A binder for this site on the winged helix DNA-binding protein from Solirubrobacterales faced a mixed chemical problem. The largely helical surface set tryptophan and leucine side chains among acidic and basic ones, so nonpolar groups had to be covered without stranding charges away from water. All structures and binding outcomes described here were predicted by computation; none was measured.

Target sequence: MARGRKALTDRDWLFGSRPRRLALEALFAEPGRRWSKAALARAAEVSPHGGIDEHVAGFTRIGLLTDDGDGLRLADPMPAYAASLRGLLGELQRVRD

Starting minibinder: SRRRRRIRRALAPLKFAFIQYVVDNPEADEEALRSFAAQFPEVPDEDKARALRIFRKLKKLRQ

Predicted complex (target, then binder):
Amino acid sequence: MARGRKALTDRDWLFGSRPRRLALEALFAEPGRRWSKAALARAAEVSPHGGIDEHVAGFTRIGLLTDDGDGLRLADPMPAYAASLRGLLGELQRVRD
Amino acid sequence: SRRRRRIRRALAPLKFAFIQYVVDNPEADEEALRSFAAQFPEVPDEDKARALRIFRKLKKLRQ
Repeated sequence: MARGRKALTDRDWLFGSRPRRLALEALFAEPGRRWSKAALARAAEVSPHGGIDEHVAGFTRIGLLTDDGDGLRLADPMPAYAASLRGLLGELQRVRD
Repeated sequence: SRRRRRIRRALAPLKFAFIQYVVDNPEADEEALRSFAAQFPEVPDEDKARALRIFRKLKKLRQ
């Protein structure tokens, strides 16, 4: 059975979905990397055919990502909440669901 | 549905604001966090309660 049809884990709920949480983890693991949508989709375990588009749009809207046509990158300087977000992601990996 | 989209949009600001608030206010208790969440009246009480449960788990880990 697909896990995505049931209640989200606390980690996935807080960050919006499993793909969004995985994408955030990937971005924070390589903060200076330029990403294609396809590469980020693979890290988020979604279809490369538009599976990441809503998440990229959301990250861009809140100022976390920039897109200059050569790739997607974490904003530099990052918004003040970004360090807190990374820290909470790490802590929540240790929390039982 | 339009209602679910509105709820999801309202909830996202709470989640980001919640993260920032918890980091900026390490001494905040549950009452303070509950008062903070009240600033987001469009977020369902169920979702606010879940955010508070996550907060309790985080406080426990940090001890």

The starting design, which served as the first lead, met the target through its first and third helices. Every edit was made in the binder, and each mutant was built from and compared with the current lead.

## Mutant 1: position 50

The first edit was arginine 50 to alanine. In the third helix, this arginine formed a salt bridge with target Asp10, hydrogen-bonded to the Leu8 backbone and lay against Trp13. The edit seemed to diminish predicted affinity. No reliable pose emerged, but a methyl group could hardly have replaced those polar interactions.

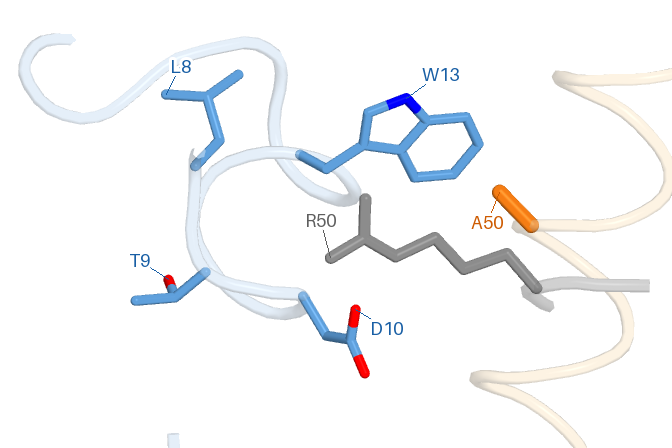
Arginine 50 to alanine near target Leu8, Asp10 and Trp13, with the old side chain gray, the new one orange and target residues blue. In every panel, a dashed line is a polar contact in that particular model; only those that persist from model to model count as bonds in the text.

## Mutant 2: position 50

Arginine 50 to methionine placed a long, neutral chain at the same site beside target Leu8, Asp10 and Trp13. So edited, the binder was predicted to bind less strongly. The pose was again uncertain, although both results suggested that arginine's charged, hydrogen-bonding tip mattered beyond its length.

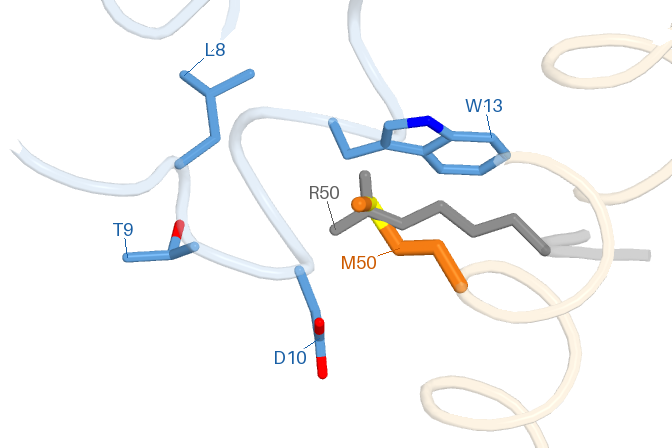
Arginine 50 to methionine near target Leu8, Asp10 and Trp13.

## Mutant 3: position 51

Alanine 51 to leucine enlarged a third-helix residue resting on target Trp13. Predicted binding went up sharply, and the mutant became the current lead. Leucine kept the same partner, probably covering more of its indole ring, while binder Leu61 gained contact with target Glu91.

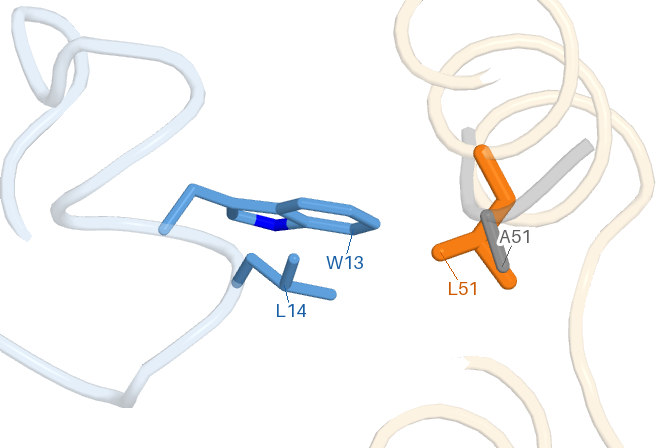
Alanine 51 to leucine beside target Trp13 and Leu14.

## Mutant 4: position 23

Valine 23 to tyrosine altered a first-helix contact with target Ser84. In simulations, this mutant was predicted to bind more favorably than the current lead, and it replaced that design. Tyrosine spanned target Ala83, Ser84 and Gly87, whose small size plausibly left room for a flat ring. Binder Phe16 also gained contact with target Leu85.

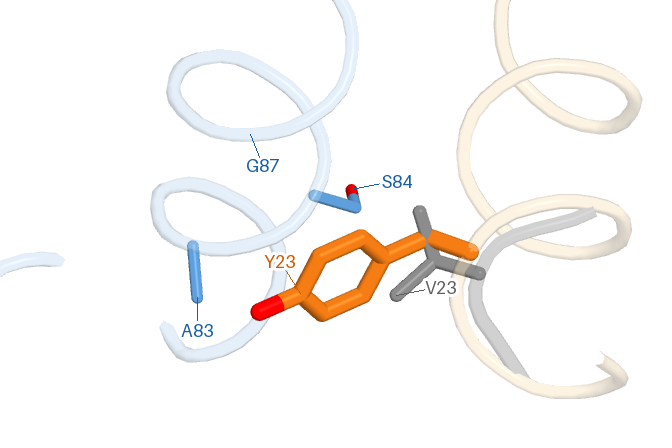
Valine 23 to tyrosine beside target Ala83, Ser84 and Gly87.

## Mutant 5: positions 29 and 61

Aspartate 29 to threonine was combined with leucine 61 to glutamate. The loop aspartate had no persistent target contact, whereas the third-helix leucine touched target Glu91 and Arg94. The result was a predicted gain in affinity, and both edits were carried forward. Thr29 remained off the interface, Glu61 lay against target Arg94 and Val95, and binder Gln20 and Asp24 engaged target Ser84, the latter by a hydrogen bond. A polar residue may have suited this charged edge, but neither edit could be credited separately.

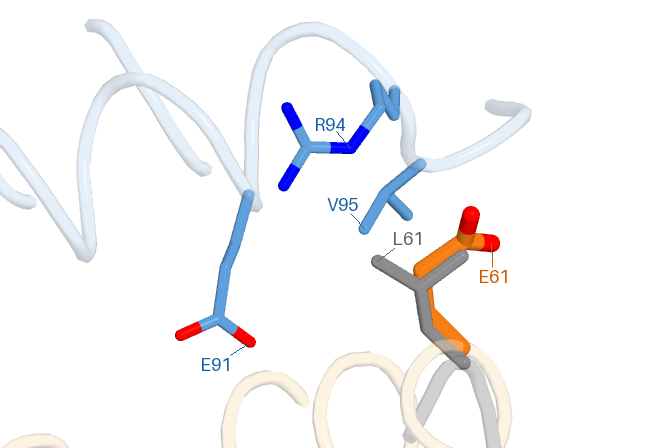
Leucine 61 to glutamate near target Glu91, Arg94 and Val95.

## Mutant 6: position 58

Leucine 58 to phenylalanine changed a third-helix residue seated against target Leu88, Glu91 and Leu92. This greatly weakened the modelled interaction. Phenylalanine lost Leu92, and binder Tyr23 lost target Ala83, suggesting that the rigid ring fitted poorly and disturbed packing nearby.

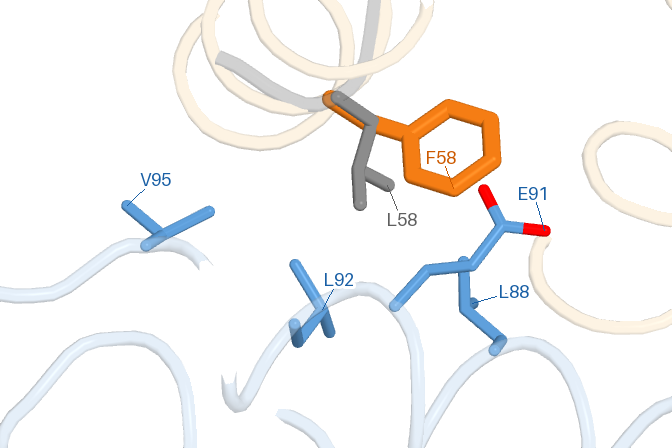
Leucine 58 to phenylalanine near target Leu88, Glu91 and Leu92.

## Mutant 7: position 51

Leucine 51 to glutamate introduced a charge where the binder covered target Trp13. Predicted affinity appeared to fall steeply. The complex could not be modelled with confidence, but burying a carboxylate against the indole would probably have been costly.

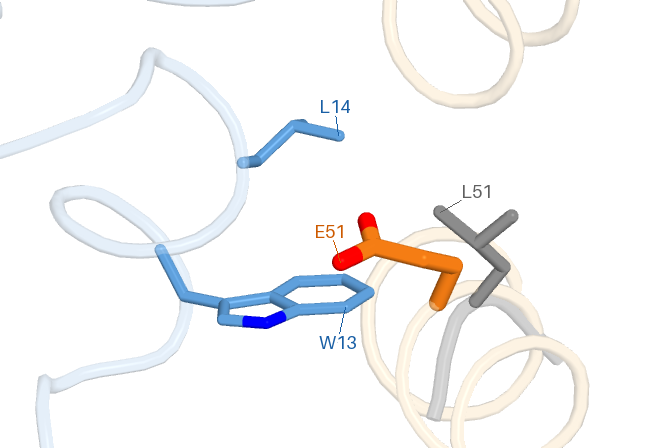
Leucine 51 to glutamate, overlaid on the earlier design's pose, beside target Trp13 and Leu14.

## Mutant 8: positions 19 and 47

Isoleucine 19 to alanine was paired with aspartate 47 to alanine. From the first helix, the isoleucine touched target Leu14, Phe15, Ser84, Leu85 and Leu88; from the third, the aspartate touched Trp13. With these edits, the binder was expected to bind far less strongly. Ala47 still met Trp13, but Ala19 only grazed Leu85 and Leu88, and binder Gln20 and Tyr23 lost some packing. A new salt bridge from Glu61 to target Arg94 did not compensate. A hydrophobic cavity at position 19 was a likely cause, though the edits were not separated.

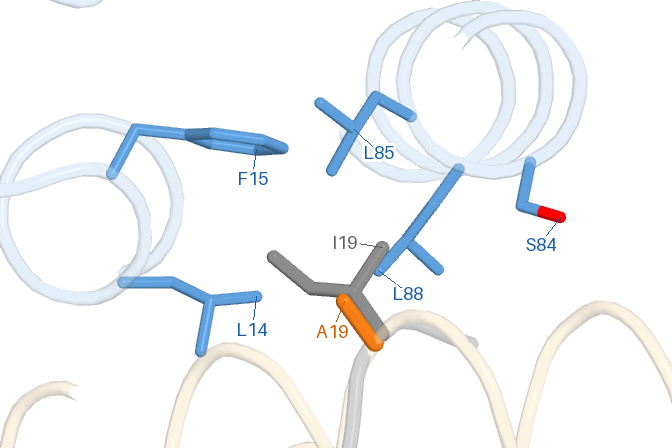
Isoleucine 19 to alanine among target Leu14, Phe15, Ser84, Leu85 and Leu88.

## Mutant 9: position 58

Leucine 58 to methionine offered an unbranched chain to target Leu88, Glu91 and Leu92. Computed binding went down. Methionine retained the leucines but lost Glu91, and binder Gln20 left target Ser84. Taken with the phenylalanine result, this implied that leucine's shape mattered as well as its hydrophobicity.

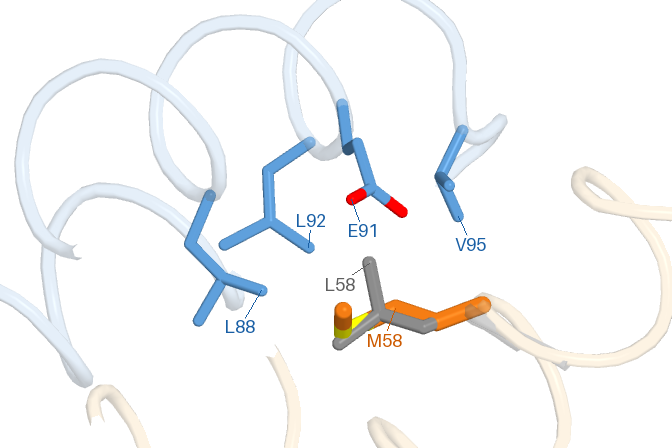
Leucine 58 to methionine near target Leu88, Glu91 and Leu92.

## Mutant 10: positions 23 and 50

Tyrosine 23 to phenylalanine accompanied arginine 50 to alanine. The tyrosine covered target Ala83, Ser84 and Gly87, while the arginine engaged Leu8, Asp10 and Trp13. The mutant was predicted to bind much less favorably than the current lead. Phe23 preserved the ring's contacts, whereas Ala50 kept only Trp13. The missing salt bridge and hydrogen bond probably contributed, in keeping with mutant 1, but the role of the tyrosine hydroxyl remained unresolved.

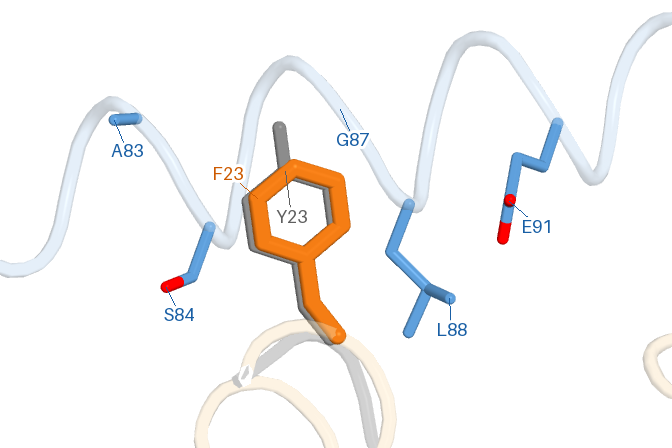
Tyrosine 23 to phenylalanine near target Ala83, Ser84 and Gly87.

## Mutant 11: position 23

Tyrosine 23 to asparagine exchanged the ring over target Ala83, Ser84 and Gly87 for a short amide. A loss of affinity was predicted. Asparagine, like the original valine, reached only Ser84, suggesting that broad coverage was what this patch rewarded. Binder Gln20 lost target Ser84, although Arg62 gained packing against target Glu91.

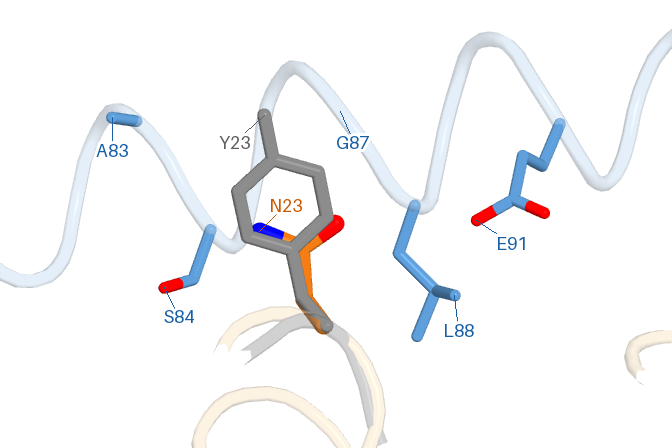
Tyrosine 23 to asparagine near target Ala83, Ser84 and Gly87.

## Mutant 12: position 15

Lysine 15 to glutamate reversed a first-helix charge. The lysine lay along target Trp13 and Leu14 and hydrogen-bonded to the Trp13 backbone. The edit substantially weakened the predicted interaction. Glutamate kept Leu14, but both it and binder Leu11 lost Trp13. New salt bridges, including those from Glu15 and Asp47 to target Arg5, apparently could not offset this, and a carboxylate could not donate the backbone hydrogen bond.

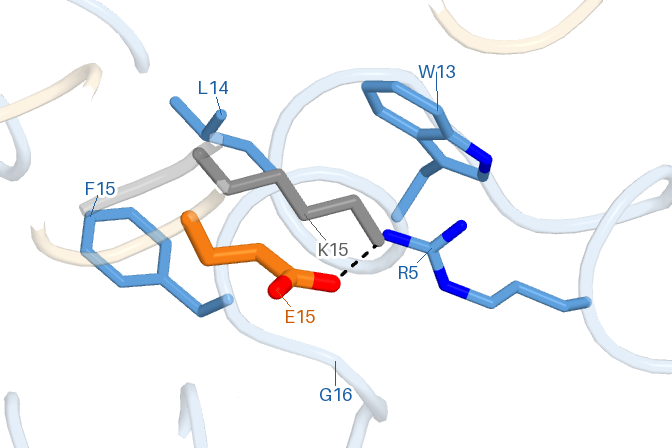
Lysine 15 to glutamate near target Arg5, Trp13 and Leu14.

## Mutant 13: position 61

Glutamate 61 to aspartate shortened the side chain touching target Arg94 and Val95. This seemed to leave predicted affinity intact, and the current lead was retained. Aspartate kept Val95 and formed a salt bridge with Arg94, while binder Lys57 paired with target Asp97. Repulsion between Asp61 and target Glu91 may have cancelled these gains.

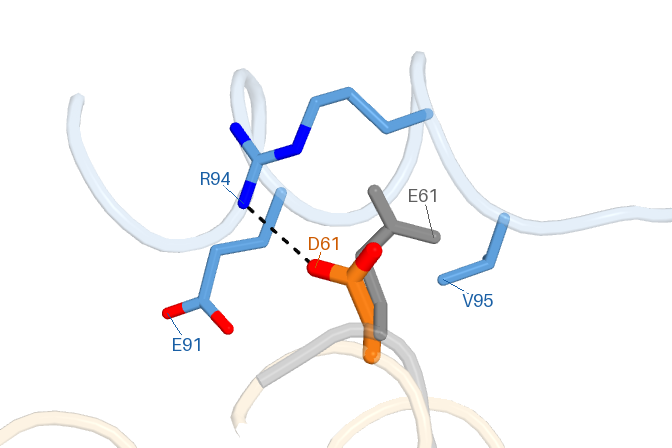
Glutamate 61 to aspartate near target Glu91, Arg94 and Val95.

## Mutant 14: position 61

Glutamate 61 to alanine removed the acid beside target Arg94 and Val95. The binder was predicted to bind about as strongly, and the edit was not adopted. Alanine merely brushed Val95, so neither charge nor length appeared necessary here.

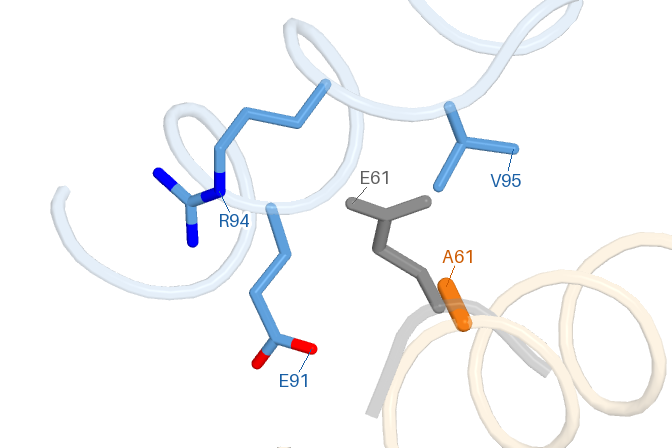
Glutamate 61 to alanine near target Glu91, Arg94 and Val95.

## Mutant 15: position 20

Glutamine 20 to glutamate charged a first-helix residue touching target Tyr81 and Ser84. Modelled binding stayed roughly level, leaving the current lead in place. Glutamate retained only Tyr81, implying that this residue's contact with Ser84 contributed little.

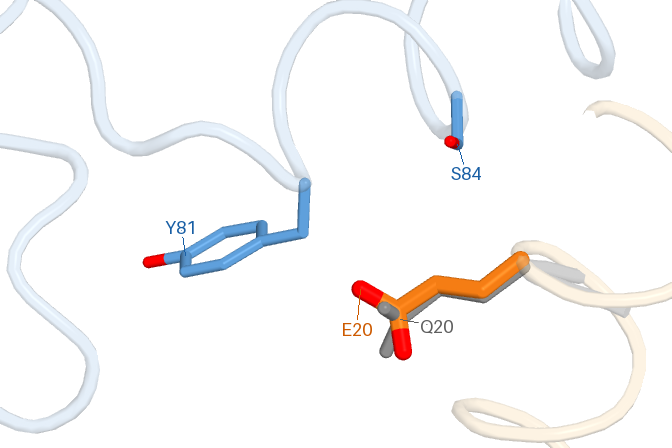
Glutamine 20 to glutamate beside target Tyr81 and Ser84.

## Mutant 16: positions 11 and 15

Leucine 11 to isoleucine was made with lysine 15 to leucine. Both first-helix residues touched target Trp13, and the lysine also bonded to its backbone and met Leu14. In simulations, the mutant's computed binding was far less favorable than that of the current lead. Ile11 kept Trp13, but Leu15 held only Leu14. The pose shifted: binder Phe18 and Ile19 left target Leu14, Ile19 also left Phe15, and Tyr23 hydrogen-bonded to target Glu91 and the Leu88 backbone. This mutant alone could not assign the loss to either edit.

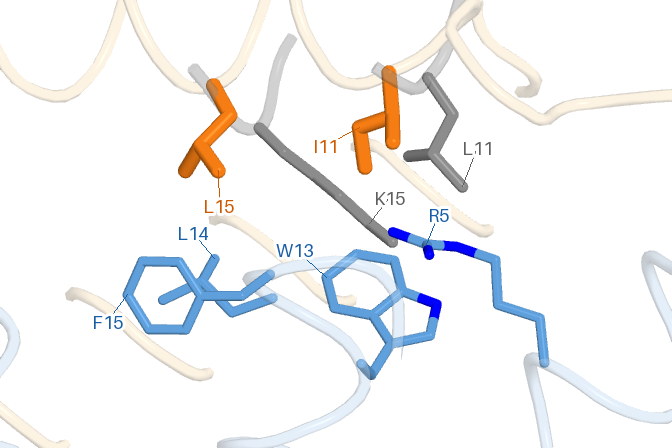
Leucine 11 to isoleucine and lysine 15 to leucine near target Trp13, Leu14 and Phe15.

## Mutant 17: position 15

Lysine 15 to leucine was next made alone, again replacing the contacts with target Trp13 and Leu14. A large loss of affinity was predicted, so this edit sufficed without the one at position 11. Leucine kept only Leu14, and binder Phe18 and Ile19 lost the same packing as before, although Phe16 gained target Ile62. Together with the glutamate result, this suggested that lysine's reach and backbone hydrogen bond held the first helix in place.

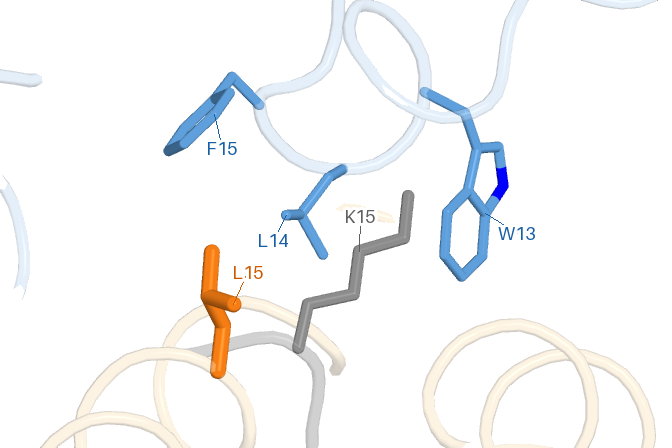
Lysine 15 to leucine near target Trp13, Leu14 and Phe15.

## Mutant 18: position 51

Leucine 51 to alanine restored the original residue against target Trp13. The reversion markedly weakened the computed interaction. Alanine still touched the tryptophan, though presumably over less area, and binder Asp24 lost its hydrogen bond to target Ser84. The later edits had evidently not made the leucine dispensable.

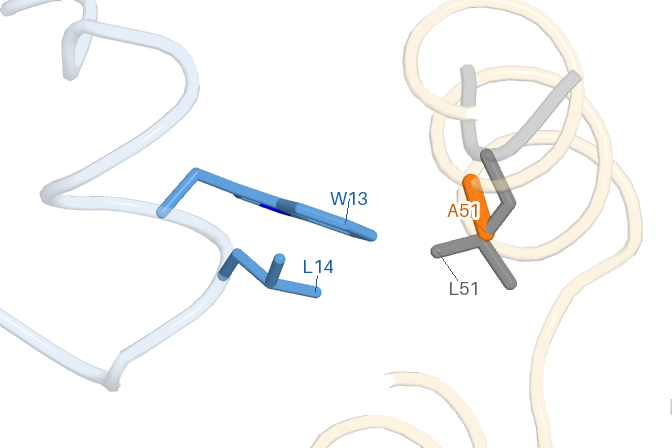
Leucine 51 to alanine beside target Trp13 and Leu14.

## Requirements of the site

The best design was mutant 5, which carried valine 23 to tyrosine, aspartate 29 to threonine, alanine 51 to leucine and leucine 61 to glutamate. Its interface was modelled with confidence, and its predicted binding far exceeded that of the start.

Final sequence: SRRRRRIRRALAPLKFAFIQYVYDNPEATEEALRSFAAQFPEVPDEDKARLLRIFRKLKKERQ

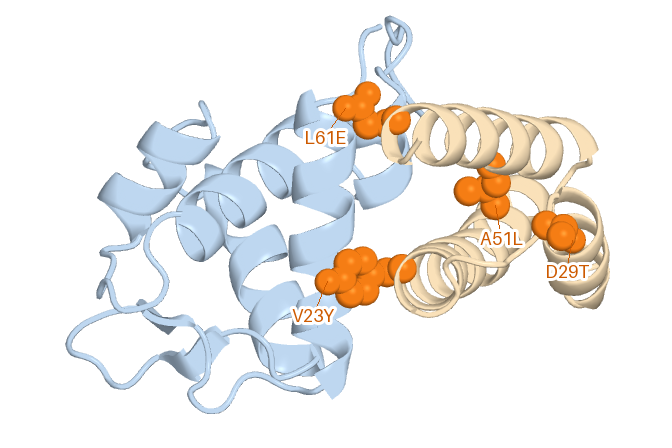
The whole final complex, with the target pale blue, the binder pale orange and side chains differing from the start as orange spheres.

The predictions favored a binder that enclosed target Trp13, with leucine at position 51 covering the ring, lysine at 15 donating a hydrogen bond to its backbone, and arginine at 50 reaching Asp10 and the Leu8 backbone. They also favored leucine at 58 against target Leu88 and Leu92, tyrosine at 23 over Ala83 and Gly87 and, less certainly, a bulky aliphatic residue at 19. Positions 20 and 61 tolerated the substitutions tried on the lead, and extra salt bridges did not by themselves improve predicted binding. The changes to avoid were an acid or a small residue at 51, loss of the long basic side chains at 15 and 50, an aromatic or unbranched chain at 58, and a short side chain at 23.